Side-chain changes in a helical minibinder for an ArsR family regulator

The starting design is a 90-residue minibinder that lays its second and third helices across a largely helical face of its target, a DNA-binding ArsR family transcriptional regulator from Bacteroidota.

Target: MENSKHNLEESINLKFFLTLFEPVRFELVKHLADGKERSIKEIAENFPQDRSVISRHLEQLQTQGIVVKEKRSRHTFYTLDCELITQHVEKTAKSLRDLMNIHTTD

Starting design: SSDDAADAAQLEADSAAFEALKAEAEETLATDASQETIMSVIEKIVAMQKLLHRRIKKSKRPDRYEKMFLALAELAGKLFQKLISKIANQ

The predicted pose of the binder on its target:
């Protein structure tokens, strides 16, 4: 990895966006985008991947805060967090503007 | 009702603004745009995403707003990567 590019990527949390934009995970996010809570069974019924594969993708999304996991009774439910996505996009944009300003002051 | 007609008009206006910004972002991605040009488009995307998020929360039919919101998030991600690479290579 290039030294200066790697350092910039570490100072800006791109892992959030890489997690979001993996093709299967992005399709899951689009499926959840209406704000309705869905169980893993309901989600998996709309996808060709095995339930275990869907579960692993949802866990990766949950780890980044893109989806919210809630356990009720014997079932686990998932919803999309559009507010968090908006916050990450805004924070990343502000960080990039700040980096550009540092570059231009010299 | 008149509220439904106003909501439909608002959605069409927001959709037109979205299509214009999407086209600007796609052109910026396709060309050797300056750092400031890329950053300016990113900042427009942030502003529109905040607007679309408010629309999603209030709309009876949020699905079209949600599609636009996610499309802009994807374009923002591509623009972030382009800008980072451009800063790193200067």
């Amino acid at each position: 990895m290039e030294n200066s590019k790697h350092n910039l990527e570490e100072s800006i949390n791109l892992k959030f966006f890489l997690t979001l934009f993996e093709p299967v995970r992005f399709e899951l996010v689009k499926h959840l985008a209406d704000g309705k809570e869905r169980s893993i069974k309901e989600i998996a019924e709309n996808f060709p991947q095995d339930r275990s594969v869907i579960s692993r993708h949802l866990e990766q999304l949950q780890t980044q805060g893109i989806v919210v996991k809630e356990k009720r009774s014997r079932h686990t439910f998932y919803t999309l967090d559009c507010e968090l996505i908006t916050q990450h996009v805004e924070k990343t944009a502000k960080s990039l503007r700040d980096l550009m300003n540092i570059h231009t002051t010299d | 009702s008149s509220d439904d007609a106003a909501d439909a008009a608002q959605l069409e206006a927001d959709s037109a603004a979205f299509e214009a910004l999407k086209a600007e972002a796609e052109e910026t991605l396709a060309t050797d745009a300056s750092q400031e040009t890329i950053m300016s488009v990113i900042e427009k995307i942030v502003a529109m995403q905040k607007l679309l998020h408010r629309r999603i929360k209030k709309s009876k039919r949020p699905d079209r707003y949600e599609k636009m919101f996610l499309a802009l998030a994807e374009l923002a991600g591509k623009l972030f990567q382009k800008l980072i690479s451009k800063i790193a290579n200067q």

The binder's second helix follows the target from C82 to M100, forming salt bridges with E90 and R97. Its third helix runs from the target's loop at A33 and D34, over F26, F21 and F17, to L8 and K5. All structures and binding effects here are model predictions, and experiments might show otherwise. Each round alters the working design, the best so far, and is compared with it. Changed residues belong to the binder, and the partners they touch belong to the target.

The first round makes M39->Q, where the second-helix methionine lies against A93, L96, R97 and M100. The variant plausibly binds far worse, and no reliable bound arrangement emerges. A polar amide may suit this mostly nonpolar patch poorly, at least in the starting design.

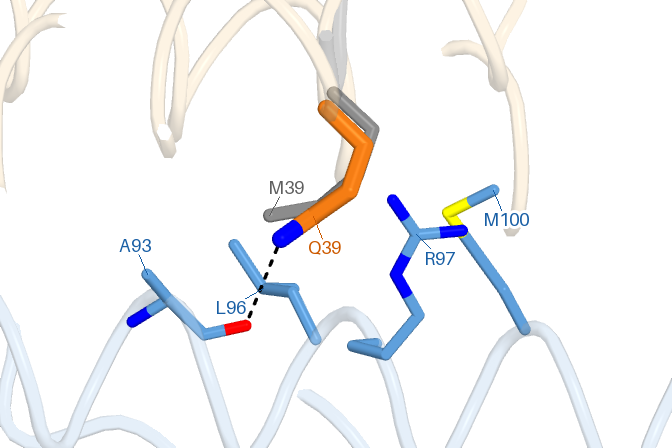
M39->Q beside target A93, L96, R97 and M100, with the old side chain gray, the new one orange and target residues blue. In every panel, a dashed line is a polar contact in that particular model; the description keeps to bonds found in a majority of the models.

Q49->Y replaces a glutamine that touches V89 from the middle of the second helix. This variant is predicted to bind worse. Tyrosine reaches T86 as well as V89, but its rigid ring may fit awkwardly between the helices.

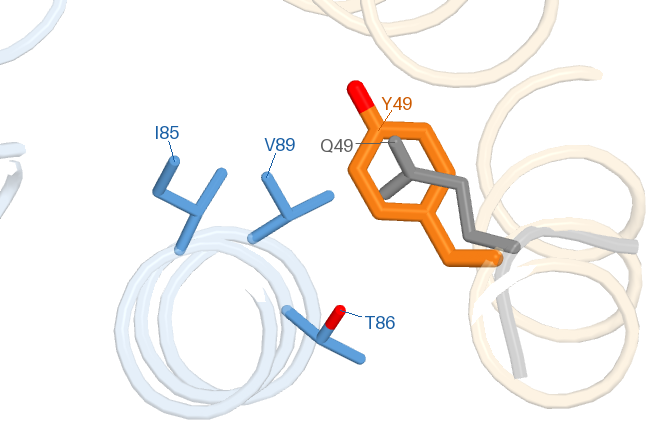
Q49->Y with target I85, T86 and V89.

E43->R reverses the charge of a glutamate paired with R97. All told, the variant is predicted to bind much more weakly, and it cannot be placed on the target with confidence. Repulsion between the arginines is a likely cause.

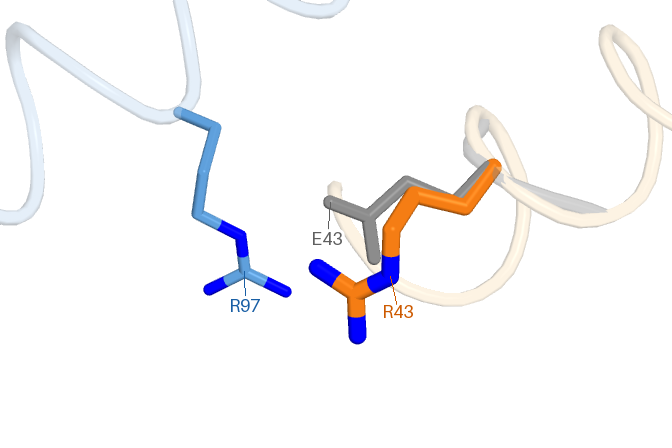
E43->R, laid onto the earlier design's pose, with target R97.

A88->L enlarges an alanine that meets K5 at the end of the third helix. Predicted binding is about the same. Leucine adds L8, while the binder's K50 stops packing against E90, and the starting design remains the working design.

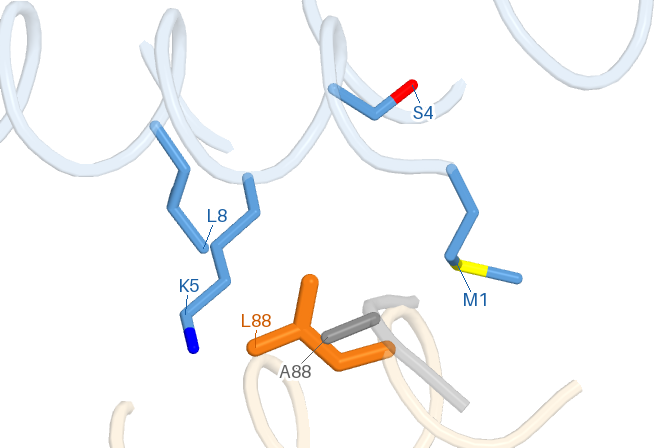
A88->L with target M1, S4, K5 and L8.

L70->I alters a third-helix leucine resting on F26, V29 and K30. The modelled binder grips the target about as well as before, and the change is not kept. Isoleucine trades K30 for L80, suggesting that either aliphatic shape fits.

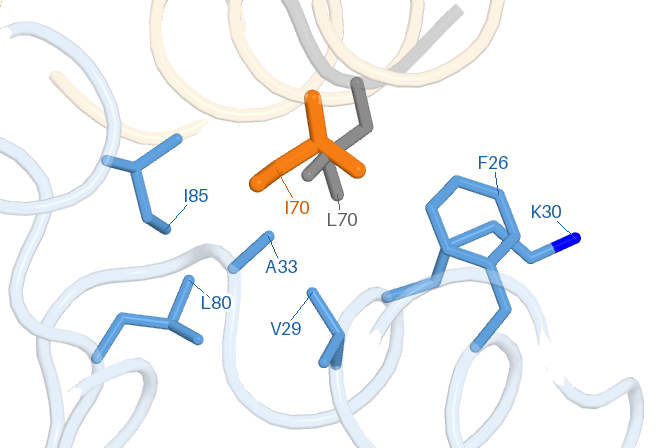
L70->I with target F26, V29, K30, A33, L80 and I85.

E66->Y replaces a glutamate, early in the third helix, that touches A33 and D34 and hydrogen-bonds to the D34 backbone. Predicted binding improves, and Y66 enters the working design. The hydrogen bond is gone, but tyrosine spreads over A33, D34, G35, L80 and C82. Covering more surface and removing a negative charge near D34 may both help.

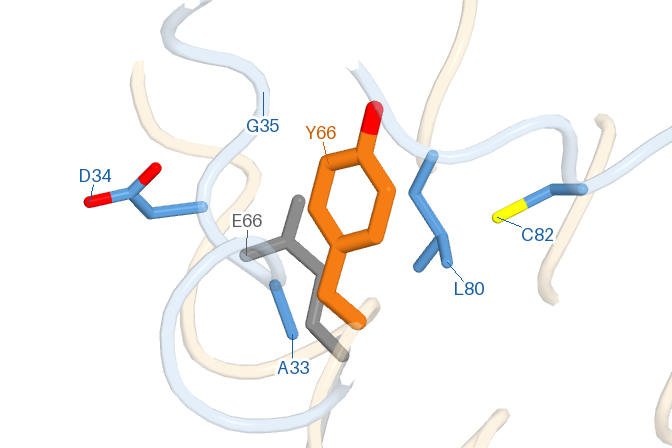
E66->Y with target A33, D34, G35, L80 and C82.

M39->W returns to the methionine on A93, L96, R97 and M100. The result is plausibly a worse binder. Tryptophan retains only R97 and M100, and the binder's V46 loses V89, as though the bulky ring props the helix away.

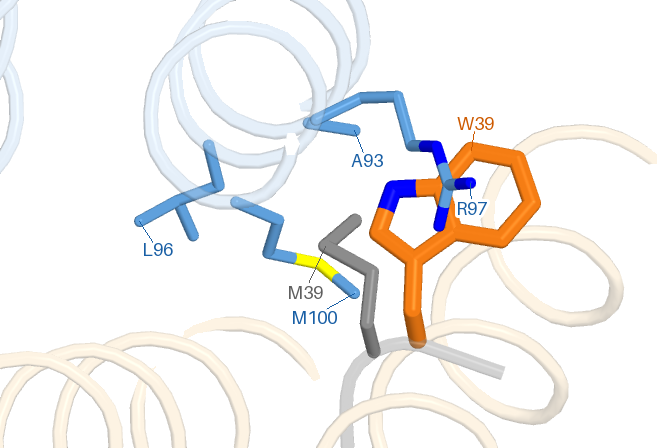
M39->W with target A93, L96, R97 and M100.

The next round combines M39->Q/I56->G/D63->E/S85->G. Beyond the methionine's patch, I56 grazes C82, D63 grazes A33 and D34, and S85 has no lasting partner. The variant is expected to bind about equally and is not adopted. Q39 hydrogen-bonds to the A93 backbone and touches R97 and M100, E63 meets D34, and neither glycine holds a contact. Glutamine at 39 is therefore tolerated in some settings, though whether Y66 or the accompanying changes make the difference is unresolved.

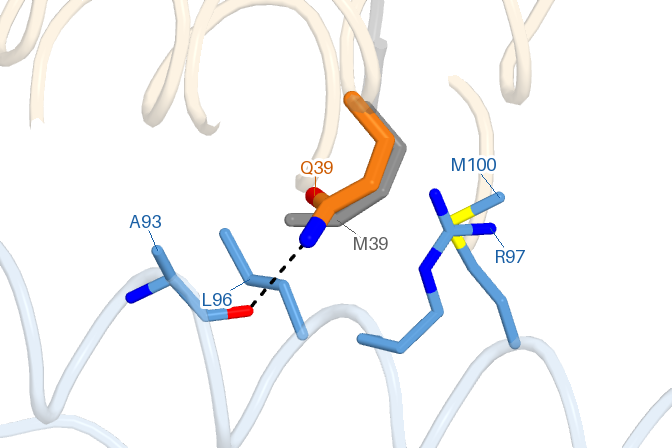
M39->Q with target A93, L96, R97 and M100.

K50->L/F80->L/I87->L/A88->F alters both helices. K50 pairs with E90, F80 sits among F17, V89, T92, A93 and L96, I87 touches L8, L99 and M100, and A88 meets K5. Overall, the variant is predicted to bind more weakly. L50 gives up the salt bridge and touches T86, the leucine at 80 keeps only F17 and T92, L87 loses L8, and F88 adds E9 and L99. The missing charge pair and the less filled pocket at 80 are reasonable suspects, but neither is tested alone.

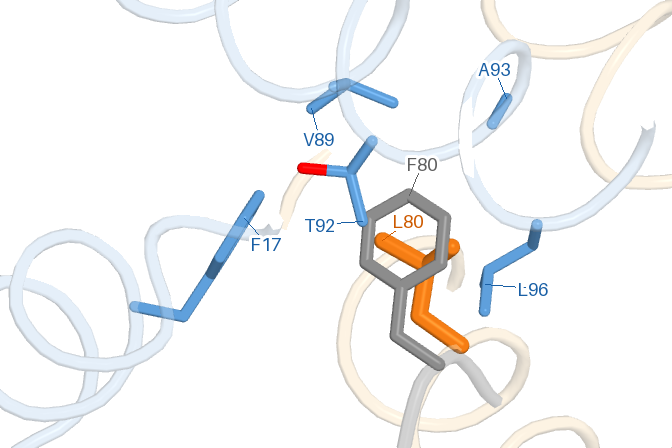
F80->L with target F17, V89, T92, A93 and L96.

E43->Q neutralizes the glutamate paired with R97. Computed binding is essentially unchanged, so E43 stays. Glutamine forms no salt bridge and only brushes A93. The bridge thus seems dispensable here, which supports repulsion as the trouble with arginine.

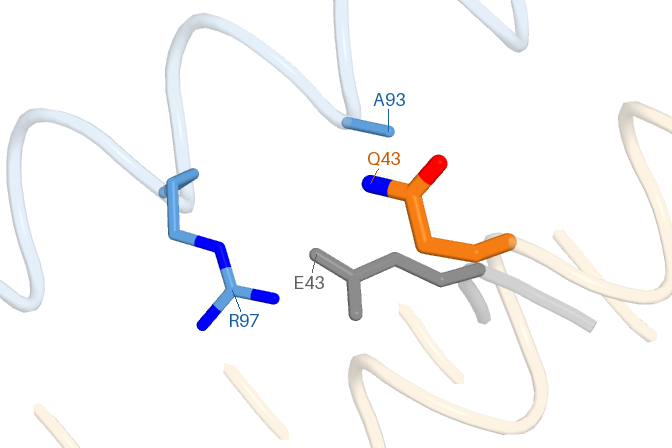
E43->Q with target A93 and R97.

H53->N replaces a second-helix histidine lying against C82 and E83. This binder is predicted to grip the target better and becomes the working design. Asparagine keeps both partners and hydrogen-bonds to T86. Nearby, the binder's Q49 gains T86 and its K57 forms a salt bridge with E83, although some packing by K50 and I84 is lost. The smaller polar side chain may let this end of the helix settle closer.

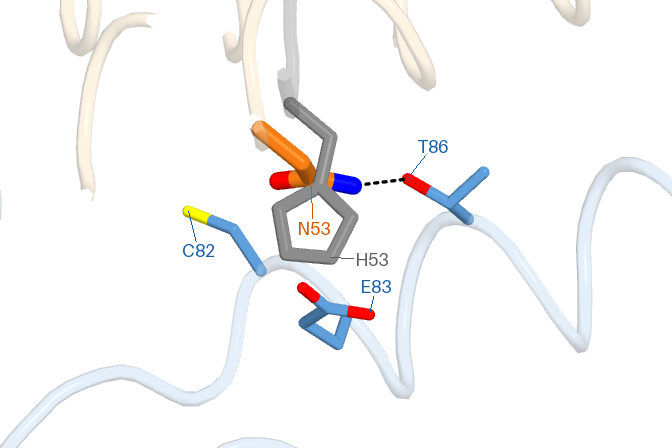
H53->N with target C82, E83 and T86.

I56->M changes an isoleucine that only skims C82. Modelled binding holds steady, and I56 is retained. Methionine makes fuller contact with C82, apparently too peripheral a gain to matter.

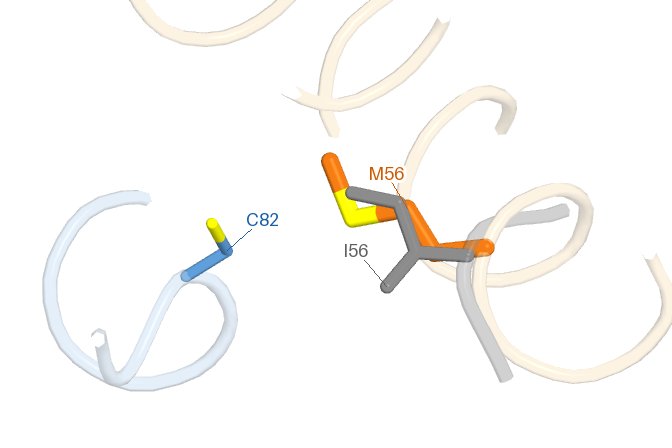
I56->M with target C82.

M39->L again replaces the methionine on A93, L96, R97 and M100. The variant plausibly binds about the same and is not carried forward. Leucine preserves all these partners, consistent with a patch suited to medium-sized nonpolar side chains.

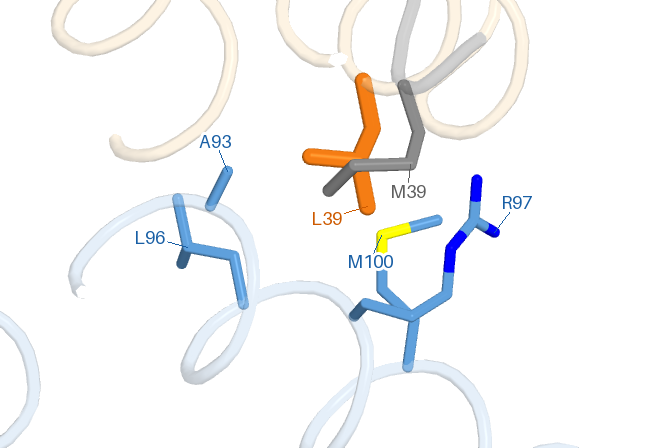
M39->L with target A93, L96, R97 and M100.

I42->L alters a second-helix isoleucine now in marginal contact with A93. The prediction is for roughly equal binding, and I42 stays. Leucine has no persistent partner, so this contact probably contributes little.

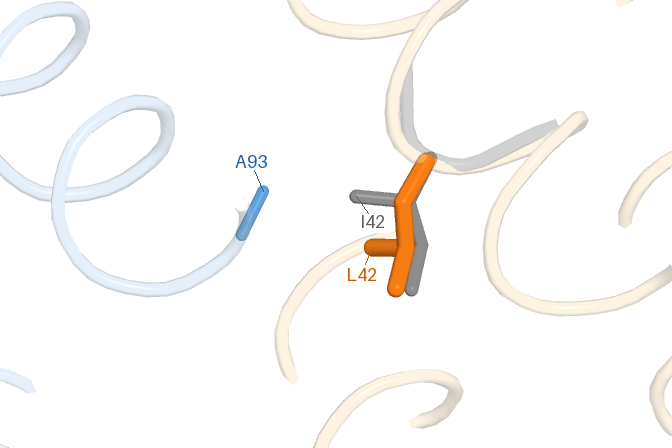
I42->L with target A93.

L70->Y replaces the leucine that by now touches F26, V29, K30 and A33. On balance, the variant is computed to bind far more weakly. Tyrosine keeps only F26 and V29. Since isoleucine is tolerated, the site may be too tight for the ring or unsuited to its hydroxyl.

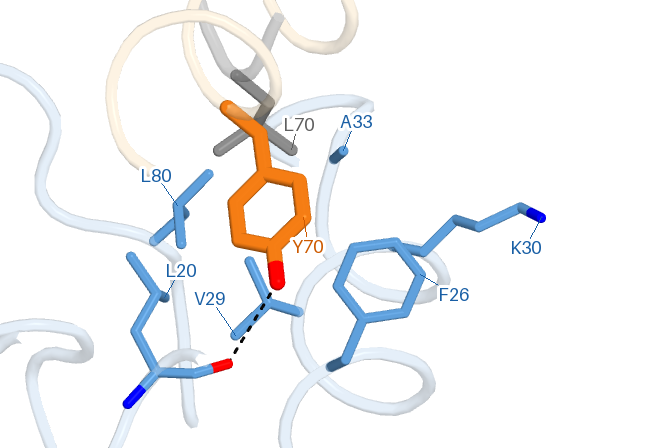
L70->Y with target L20, F26, V29, K30, A33 and L80.

Q49->M/F69->V/E74->P/G77->F changes a second-helix position and the middle of the third helix. Q49 touches T86, F69 lies on C82, I85 and T86, E74 lies on F21 and F26, and G77 scarcely reaches F21. Predicted binding is stronger, and the whole set is kept. M49 touches T86 and V89, V69 retains only C82, P74 keeps both phenylalanines, and F77 spans L14, F17 and F21. The binder's A73 also gains F21, and its N53 hydrogen-bonds to the E83 backbone while losing C82. Filling the space beside the glycine and removing a charge from an aromatic surface could both help, but no single change can be credited.

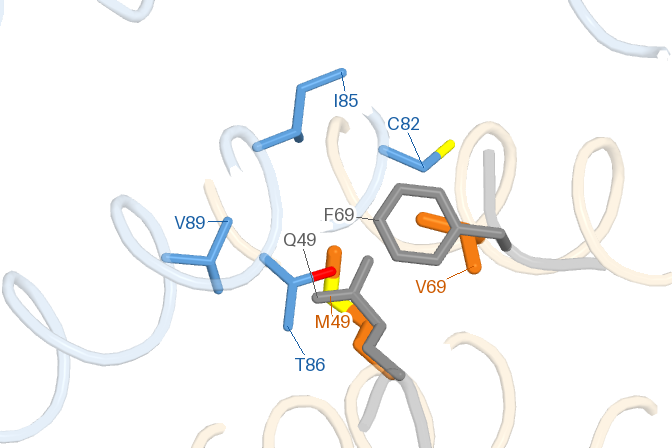
F69->V and Q49->M with target C82, I85, T86 and V89.

This is the best design overall. It carries Q49->M/H53->N/E66->Y/F69->V/E74->P/G77->F and is predicted to bind far better than the start, with a confidently modelled interface.

Final design: SSDDAADAAQLEADSAAFEALKAEAEETLATDASQETIMSVIEKIVAMMKLLNRRIKKSKRPDRYYKMVLALAPLAFKLFQKLISKIANQ

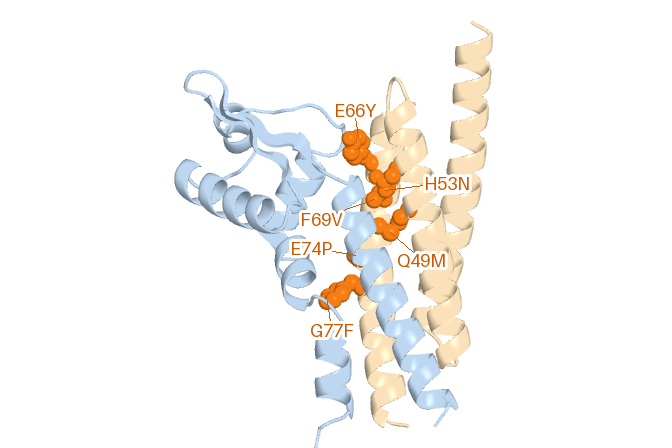
The final complex, with the target pale blue, the binder pale orange and side chains that differ from the start as orange spheres.

For this target, the predictions favor a nonpolar core with well-matched polar edges. In the binder's core, position 39 suits methionine or leucine against target L96 and M100, and position 70 suits leucine or isoleucine against F26 and V29. The best design also covers the target's F17 and F21 region with F77 and F80 and has a flexible methionine at 49, although these choices are tested only in groups. The clearest individual gains come from tyrosine at 66, across the target's A33 to G35 loop, and a small hydrogen-bonding asparagine at 53, beside its E83 and T86. Binder lysines at 50 and 57 complement target E90 and E83, while position 43, facing R97, can be acidic or neutral.

The predictions disfavor arginine at 43, tryptophan at 39 and tyrosine at 49 or 70, and they make glutamine at 39 a risk. Extra contact at positions 56 and 88 brings no evident gain, so fit and chemistry appear to matter more than simply touching more of the target.